Target, the bacterial transcription elongation factor GreB: MGVYSLNLPSTDDWSDEDEEEQSGPPAIKGQGNYMTIVCAERIKAEIKDLLYVKRPEMVKTVTWAASNGDRSENADYHYGKKRLRQIDGRIRYLTKRMDSAVIIDPVAQQAVAGDKVLFGCTVTIENEEGEQKVVSIVGVDEIDTNCGRISWVSPVGQALLGAYEGDEIVVRTPGGDEEYEITQVAYLPLD

Starting nanobody, numbered sequentially along the chain: QVQLVESGGSLVQPGGSLRLSCAASGRPISSYSMGWFRQAPGKEREFVAAIIRRSGRTNYADSAKGRFTLSRDNTKNTVYLQMNSLKPDDTAVYYCAAAELLRRRHLTENYDYWGQGTQVTVSS

Predicted structure:
Amino acid sequence: MGVYSLNLPSTDDWSDEDEEEQSGPPAIKGQGNYMTIVCAERIKAEIKDLLYVKRPEMVKTVTWAASNGDRSENADYHYGKKRLRQIDGRIRYLTKRMDSAVIIDPVAQQAVAGDKVLFGCTVTIENEEGEQKVVSIVGVDEIDTNCGRISWVSPVGQALLGAYEGDEIVVRTPGGDEEYEITQVAYLPLD
Amino acid sequence: QVQLVESGGSLVQPGGSLRLSCAASGRPISSYSMGWFRQAPGKEREFVAAIIRRSGRTNYADSAKGRFTLSRDNTKNTVYLQMNSLKPDDTAVYYCAAAELLRRRHLTENYDYWGQGTQVTVSS
């Protein structure tokens, strides 16, 4: 596996070995680049699309624009070069995220965790007013507050990690302490 | 500071019933999640039941489930453990405990305040 190679990504470089070498319950707070298996597959697919579809199309556009006259004044040429730099930057970024990733299958966590809250857990919590929320603890690359997917490093995520179903927890925020009861722990596919 | 005093322990025959009380003083019992533990001679103190401060949800050890009922009366500042279908294996000193924020309800170290205990003896 080399450093940044704009012409040689291979899906074989992101094989099951990466998942197995990095698998394990996320027990240590604030350490590692954890992500779900679905997030990892989405990122791998984006890298493939950038490398095999979007970058070649933009190279073709730049090559065509370069043949159409004075390149220093050609808007299509300059736009294309800018887009190529953006594509290459995105590929480098996503590749580094995958290189550091510890990939967790939420469903497989159930066998290890039981009713304990680990990374990838879907948790029902009840606030002081009796209102229930469902949150899922995920990596930073897959946060989605509309679907209740919160980062494992967020205040709520950190307060939940390591707790058990039936526990009372406190989330400390700048606005004050918020108390919750964990009423249900489940391990779901998080598609 | 809350003080907890258990009462109601006695000698009963197998199959009998008994109600334990844990009266609190100094602070409202509604400020605490409450637990019952028991300790038989030569054994470690083991979890029996708990009630969550805010929700009033109850949880029971497997040995108690279906036979024991934990309840709370905030006006009397007391929790109760109704014990039915008692067995010789239920013979123990029963302790009431309180926590402001209860985690891992089975662990004695997570409870801040303890009563002195009341003896329950089940024998024929």

Nothing was measured; all structures and effects on binding came from a structure prediction model.

## Candidate 1

The R104Y/R105Y mutation was predicted to compromise affinity severely, leaving no reliable binding pose. In the binder's CDR3, R104 had rested against target Y164 and made a backbone hydrogen bond with D167, while R105 only grazed target E165 and G166. Removing positive charge beside this acidic stretch may have hurt, but neither swap was tested alone.

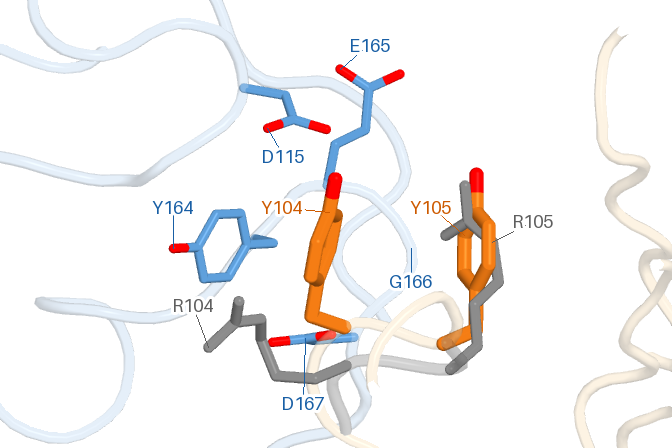
R104Y/R105Y near target Y164, E165, G166 and D167, with old side chains gray, new ones orange and target residues blue. Dashes in these pictures mark polar contacts in a single prediction; the text follows the consensus of the predictions, so the two can differ.

## Candidate 2

The S33D/S55T variant's predicted affinity fell sharply, and the model could not place it with confidence. Binder S33 in CDR1 had hydrogen-bonded to target E168, and S55 in CDR2 to target E181. Aspartate might repel E168, although threonine's added methyl could also have contributed.

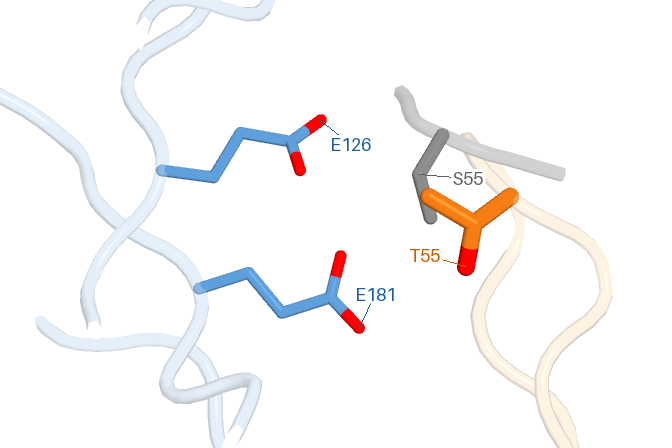
S55T beside target E126 and E181.

## Candidate 3

Predicted affinity after R54Y/L101I: improved. In CDR2, R54 had simply leaned on target loop residue E128; tyrosine kept that contact and added hydrogen bonds to E128 and E179. In CDR3, isoleucine retained leucine's packing against target E168 and V170 but traded I169 for E179. Either swap could have supplied the gain, and both were carried forward in the new running best.

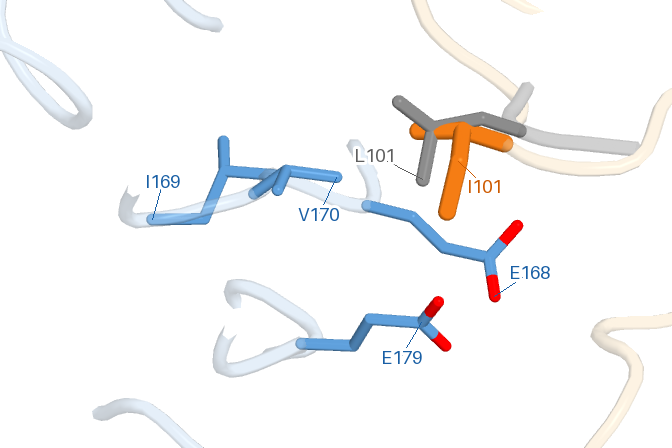
L101I with target E168, I169, V170 and E179.

## Candidate 4

The S33N/S55F mutation was expected to weaken binding greatly relative to the running best, and it gave no dependable pose. Larger side chains replaced the serines that had bonded to target E168 and E181. Phenylalanine cannot supply a serine-like hydrogen bond, and asparagine may have needed a different geometry.

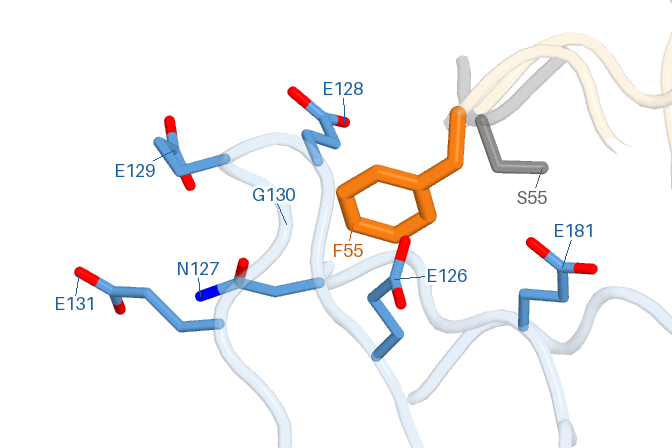
S55F laid onto the earlier design's pose, near target E126, E128 and E181.

## Candidate 5

The S33L/L102T variant's computed affinity dropped steeply, with no convincing complex. Leucine at binder position 33 removed the hydroxyl that had bonded to target E168. Binder L102 had held the same residue through backbone hydrogen bonds, which threonine could in principle keep, though its branching might have altered the loop.

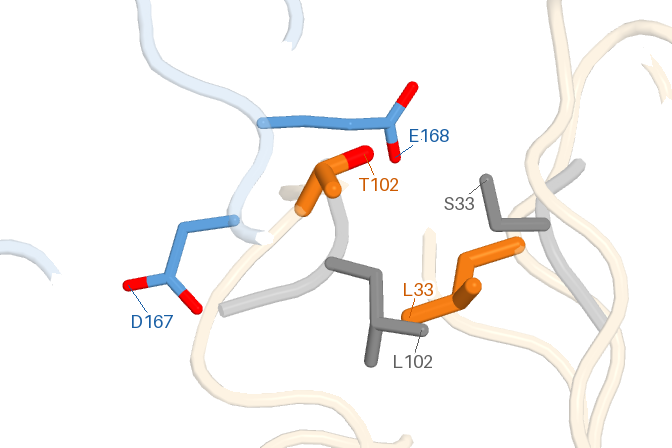
S33L/L102T laid onto the earlier design's pose, beside target D167 and E168.

## Candidate 6

Predicted affinity after I52L: reduced. Leucine at this CDR2 position lay against target E168 and E181 just as isoleucine had, and binder Y54 gained packing against target E179. The contacts did not explain the decline; isoleucine's shape may simply have fitted better.

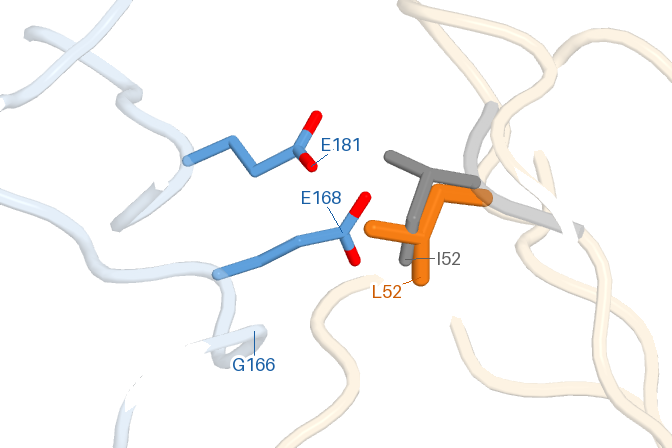
I52L with target G166, E168 and E181.

## Candidate 7

The R103Y mutation was predicted to compromise affinity heavily. Binder R103 in CDR3 had lain against target D167 and formed a salt bridge with it, whereas tyrosine settled against A163 and I169. Binder L102 and R104 picked up contacts with target E168 and G162 respectively, but Y54 lost its hydrogen bond to target E179. The new packing apparently could not replace a positive side chain beside D167.

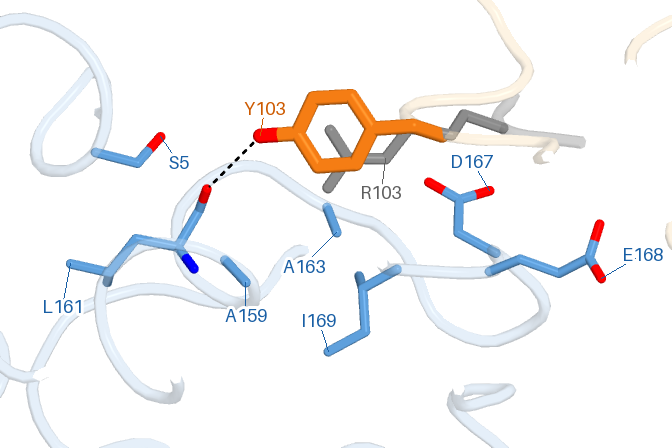
R103Y among target A159, A163, D167 and I169.

## Candidate 8

The R57N/R104M variant's modelled affinity decreased greatly, and its placement was uncertain. Binder R57 in CDR2 had formed salt bridges with target strand residues E126 and E181, which the shorter, neutral asparagine cannot do. Methionine removed further positive charge from the binder near target Y164 and D167. Either loss could have been responsible.

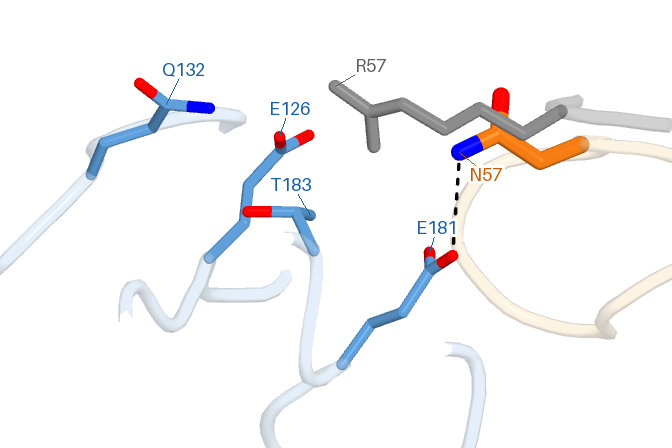
R57N with target E126, Q132, E181 and T183.

## Candidate 9

Predicted affinity after S33Y: much reduced, with no trustworthy pose. This swap stood alone, so a change at binder position 33 was enough to unsettle the modelled complex. Tyrosine has a hydroxyl too, but carries it on a bulky ring, probably too far out to reproduce serine's bond to target E168.

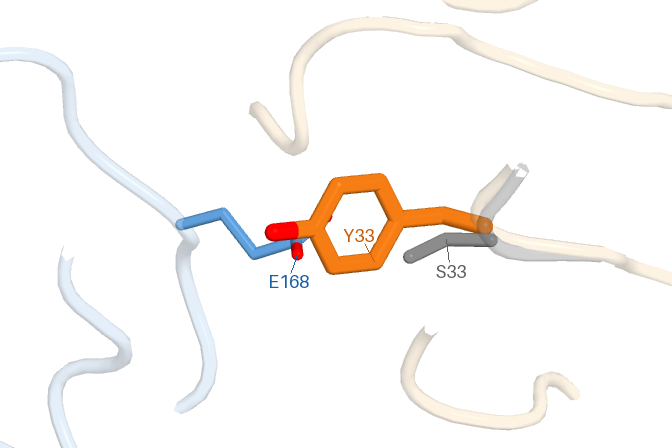
S33Y laid onto the earlier design's pose, beside target E168.

## Candidate 10

The R103L mutation was computed to cut affinity sharply, and no reliable pose emerged. Leucine could not form the salt bridge that binder R103 had made with target D167. Together with R103Y, this suggested that the site preferred a long, positive side chain to either an aromatic or an aliphatic one.

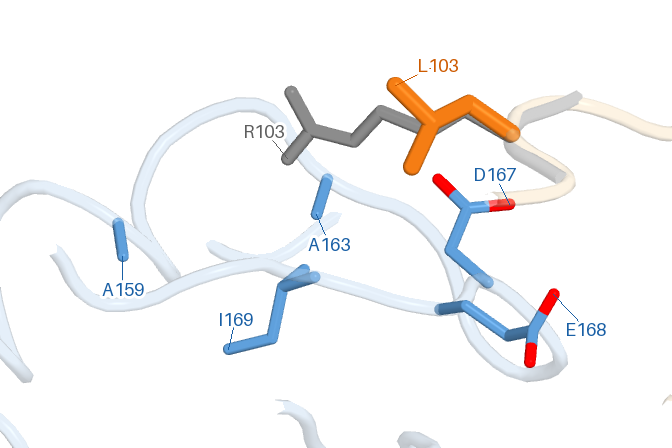
R103L laid onto the earlier design's pose, near target A163, D167 and I169.

## Candidate 11

The I101P/L102F variant's expected affinity fell a long way, and the model found no settled arrangement. Binder I101 had packed against target E168, V170 and E179, next to the backbone bonds between L102 and target E168. Proline restricts the backbone and phenylalanine adds bulk, so either might have disturbed CDR3's fit along this target strand.

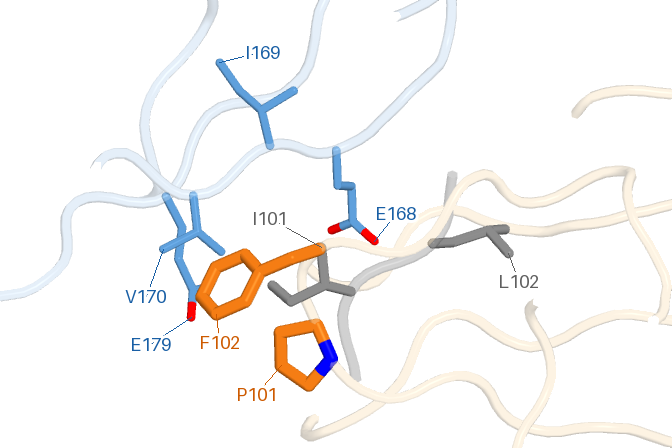
I101P/L102F laid onto the earlier design's pose, with target E168, I169, V170 and E179.

## Candidate 12

Predicted affinity after R53L/I101N: greatly reduced, without a credible pose. Leucine removed the charge behind the salt bridge from binder R53, in CDR2, to target E179. Asparagine put a polar group where binder I101 had met target V170. Both were plausible costs that this candidate could not separate.

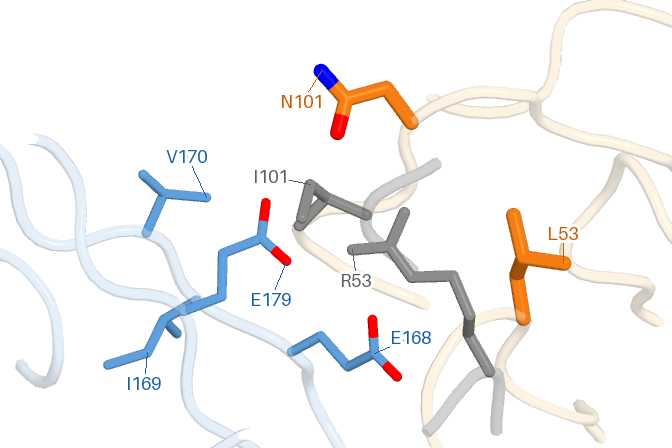
R53L/I101N with target E168, I169, V170 and E179.

## Candidate 13

The R53K mutation was predicted to boost affinity. Arginine had formed a salt bridge with target E179; lysine kept it and also reached E168, while binder Y54 gained packing against target E179. Lysine's compact charged tip seemed better suited to sitting between these glutamates. The swap joined R54Y/L101I in the running best.

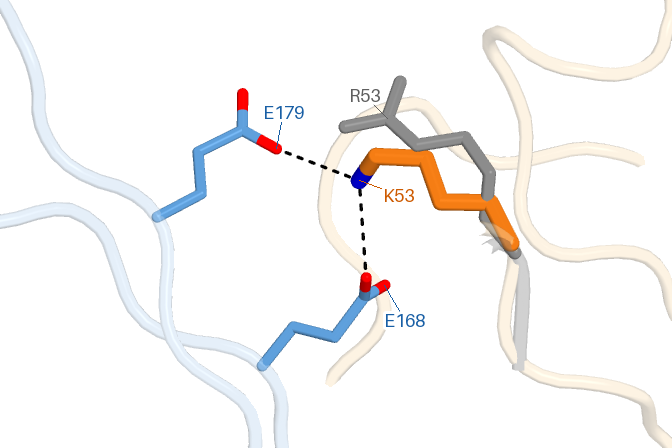
R53K with target E168 and E179.

## Candidate 14

The S55K variant's predicted affinity decreased. Binder S55 had hydrogen-bonded to target E181, but lysine lay against G130 instead of pairing with a glutamate. Binder R57 gained packing against target E181, while K53 lost its salt bridge to target E168. A short hydrogen-bond donor appeared to serve this position better than extra charge.

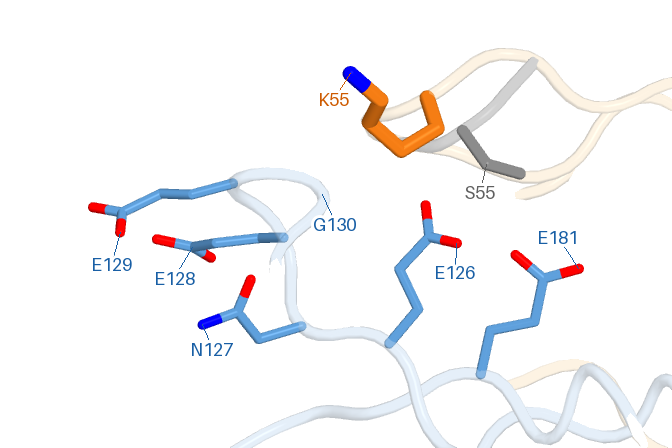
S55K near target E126, E128, G130 and E181.

## Candidate 15

Modelled affinity after I52R/Y54R: strongly reduced. Binder R52 formed salt bridges with target E168 and E181 and a hydrogen bond to the G166 backbone. The restored R54 replaced tyrosine's hydrogen bonds to target E128 and E179 with salt bridges, and binder R104 gained contacts with target D115 and G166.

However, binder K53 lost its bridge to target E168, and R103 its packing against target D167. The contacts alone did not account for so large a drop, though crowding positive charges into CDR2 may have offset the new pairings.

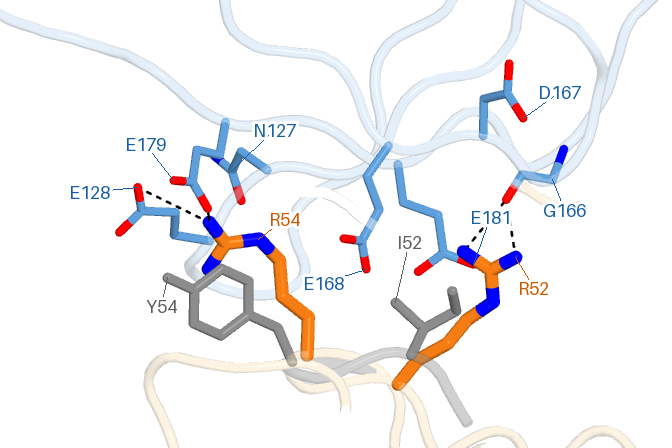
I52R/Y54R with target E128, G166, E168, E179 and E181.

## Candidate 16

The S33R mutation was expected to compromise affinity severely, and it yielded no dependable complex. Arginine's charge complements target E168, the partner of binder S33, yet it fared like tyrosine. Limited room at this position would account for both results.

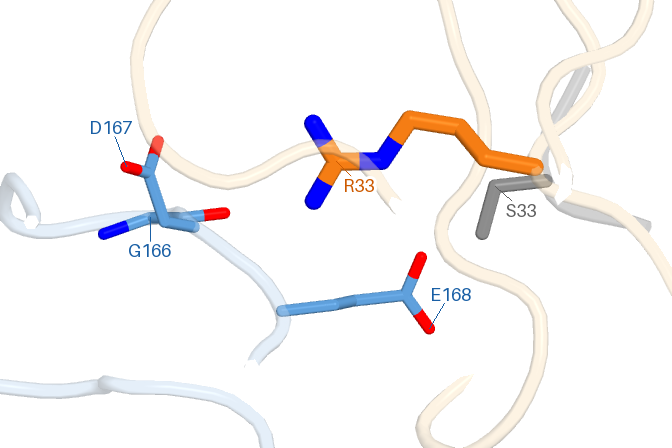
S33R laid onto the earlier design's pose, near target G166, D167 and E168.

## Candidate 17

The S33G/I101G variant's computed affinity decreased steeply, and its pose was unreliable. The glycines removed the binder's hydroxyl facing target E168 and its packing against E168, V170 and E179, and may also have loosened the loops. Smaller side chains were no remedy here, although the two swaps could not be judged separately.

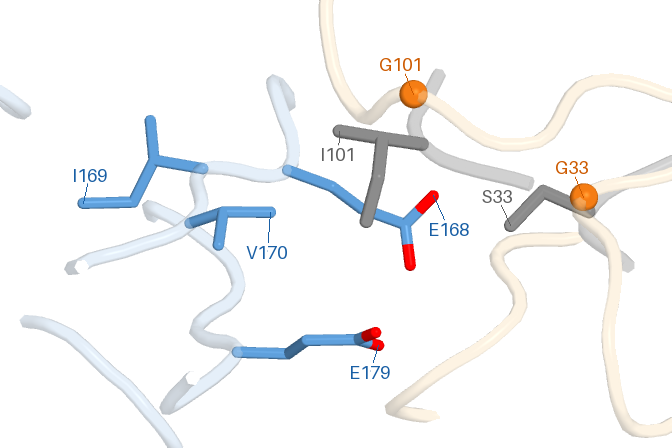
S33G/I101G laid onto the earlier design's pose, with target E168, I169, V170 and E179.

## Final design

The best design overall was candidate 13, which carried R53K/R54Y/L101I. Its predicted affinity was far better than the starting design's, and its interface was modelled with confidence.

Final sequence: QVQLVESGGSLVQPGGSLRLSCAASGRPISSYSMGWFRQAPGKEREFVAAIIKYSGRTNYADSAKGRFTLSRDNTKNTVYLQMNSLKPDDTAVYYCAAAEILRRRHLTENYDYWGQGTQVTVSS

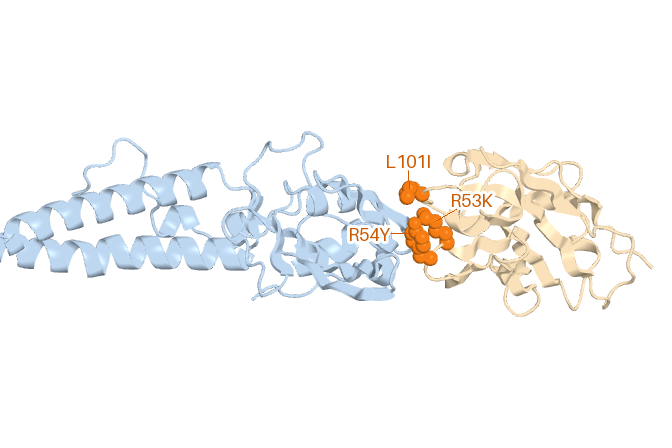
The whole final complex, with the target pale blue, the binder pale orange and side chains that differ from the start as orange spheres.

## What the predictions favored

The site on GreB was an acidic surface, mostly on strands and centred on E168, E179 and E181. The predictions favored positive charge at particular binder positions: lysine at 53 for target E168 and E179, and arginine at 57 for target E126 and E181. They also favored keeping binder R103 and R104 beside target D167 and Y164, although R103 showed only packing against D167 in the final model. Binder R57 and R104 were changed only in pairs of swaps, so their individual importance was less certain.

Among these charges, the favored binder had small serines at 33 and 55, hydrogen-bonding to target E168 and E181. Isoleucines at 52 and 101 packed against target glutamates, with I101 also meeting V170, and binder L102 held target E168 through its backbone. Tyrosine at 54 offered packing and hydrogen bonds to target E128 and E179, though its gain was never separated from that of L101I.

The predictions argued against replacing binder S33, especially with anything bulky, and against hydrophobic residues at 103. Pairs that put proline, glycine or asparagine at 101 also fared badly. Above all, an acidic target did not reward positive charge everywhere: S33R, S55K and I52R/Y54R all lowered predicted affinity, the last despite new salt bridges.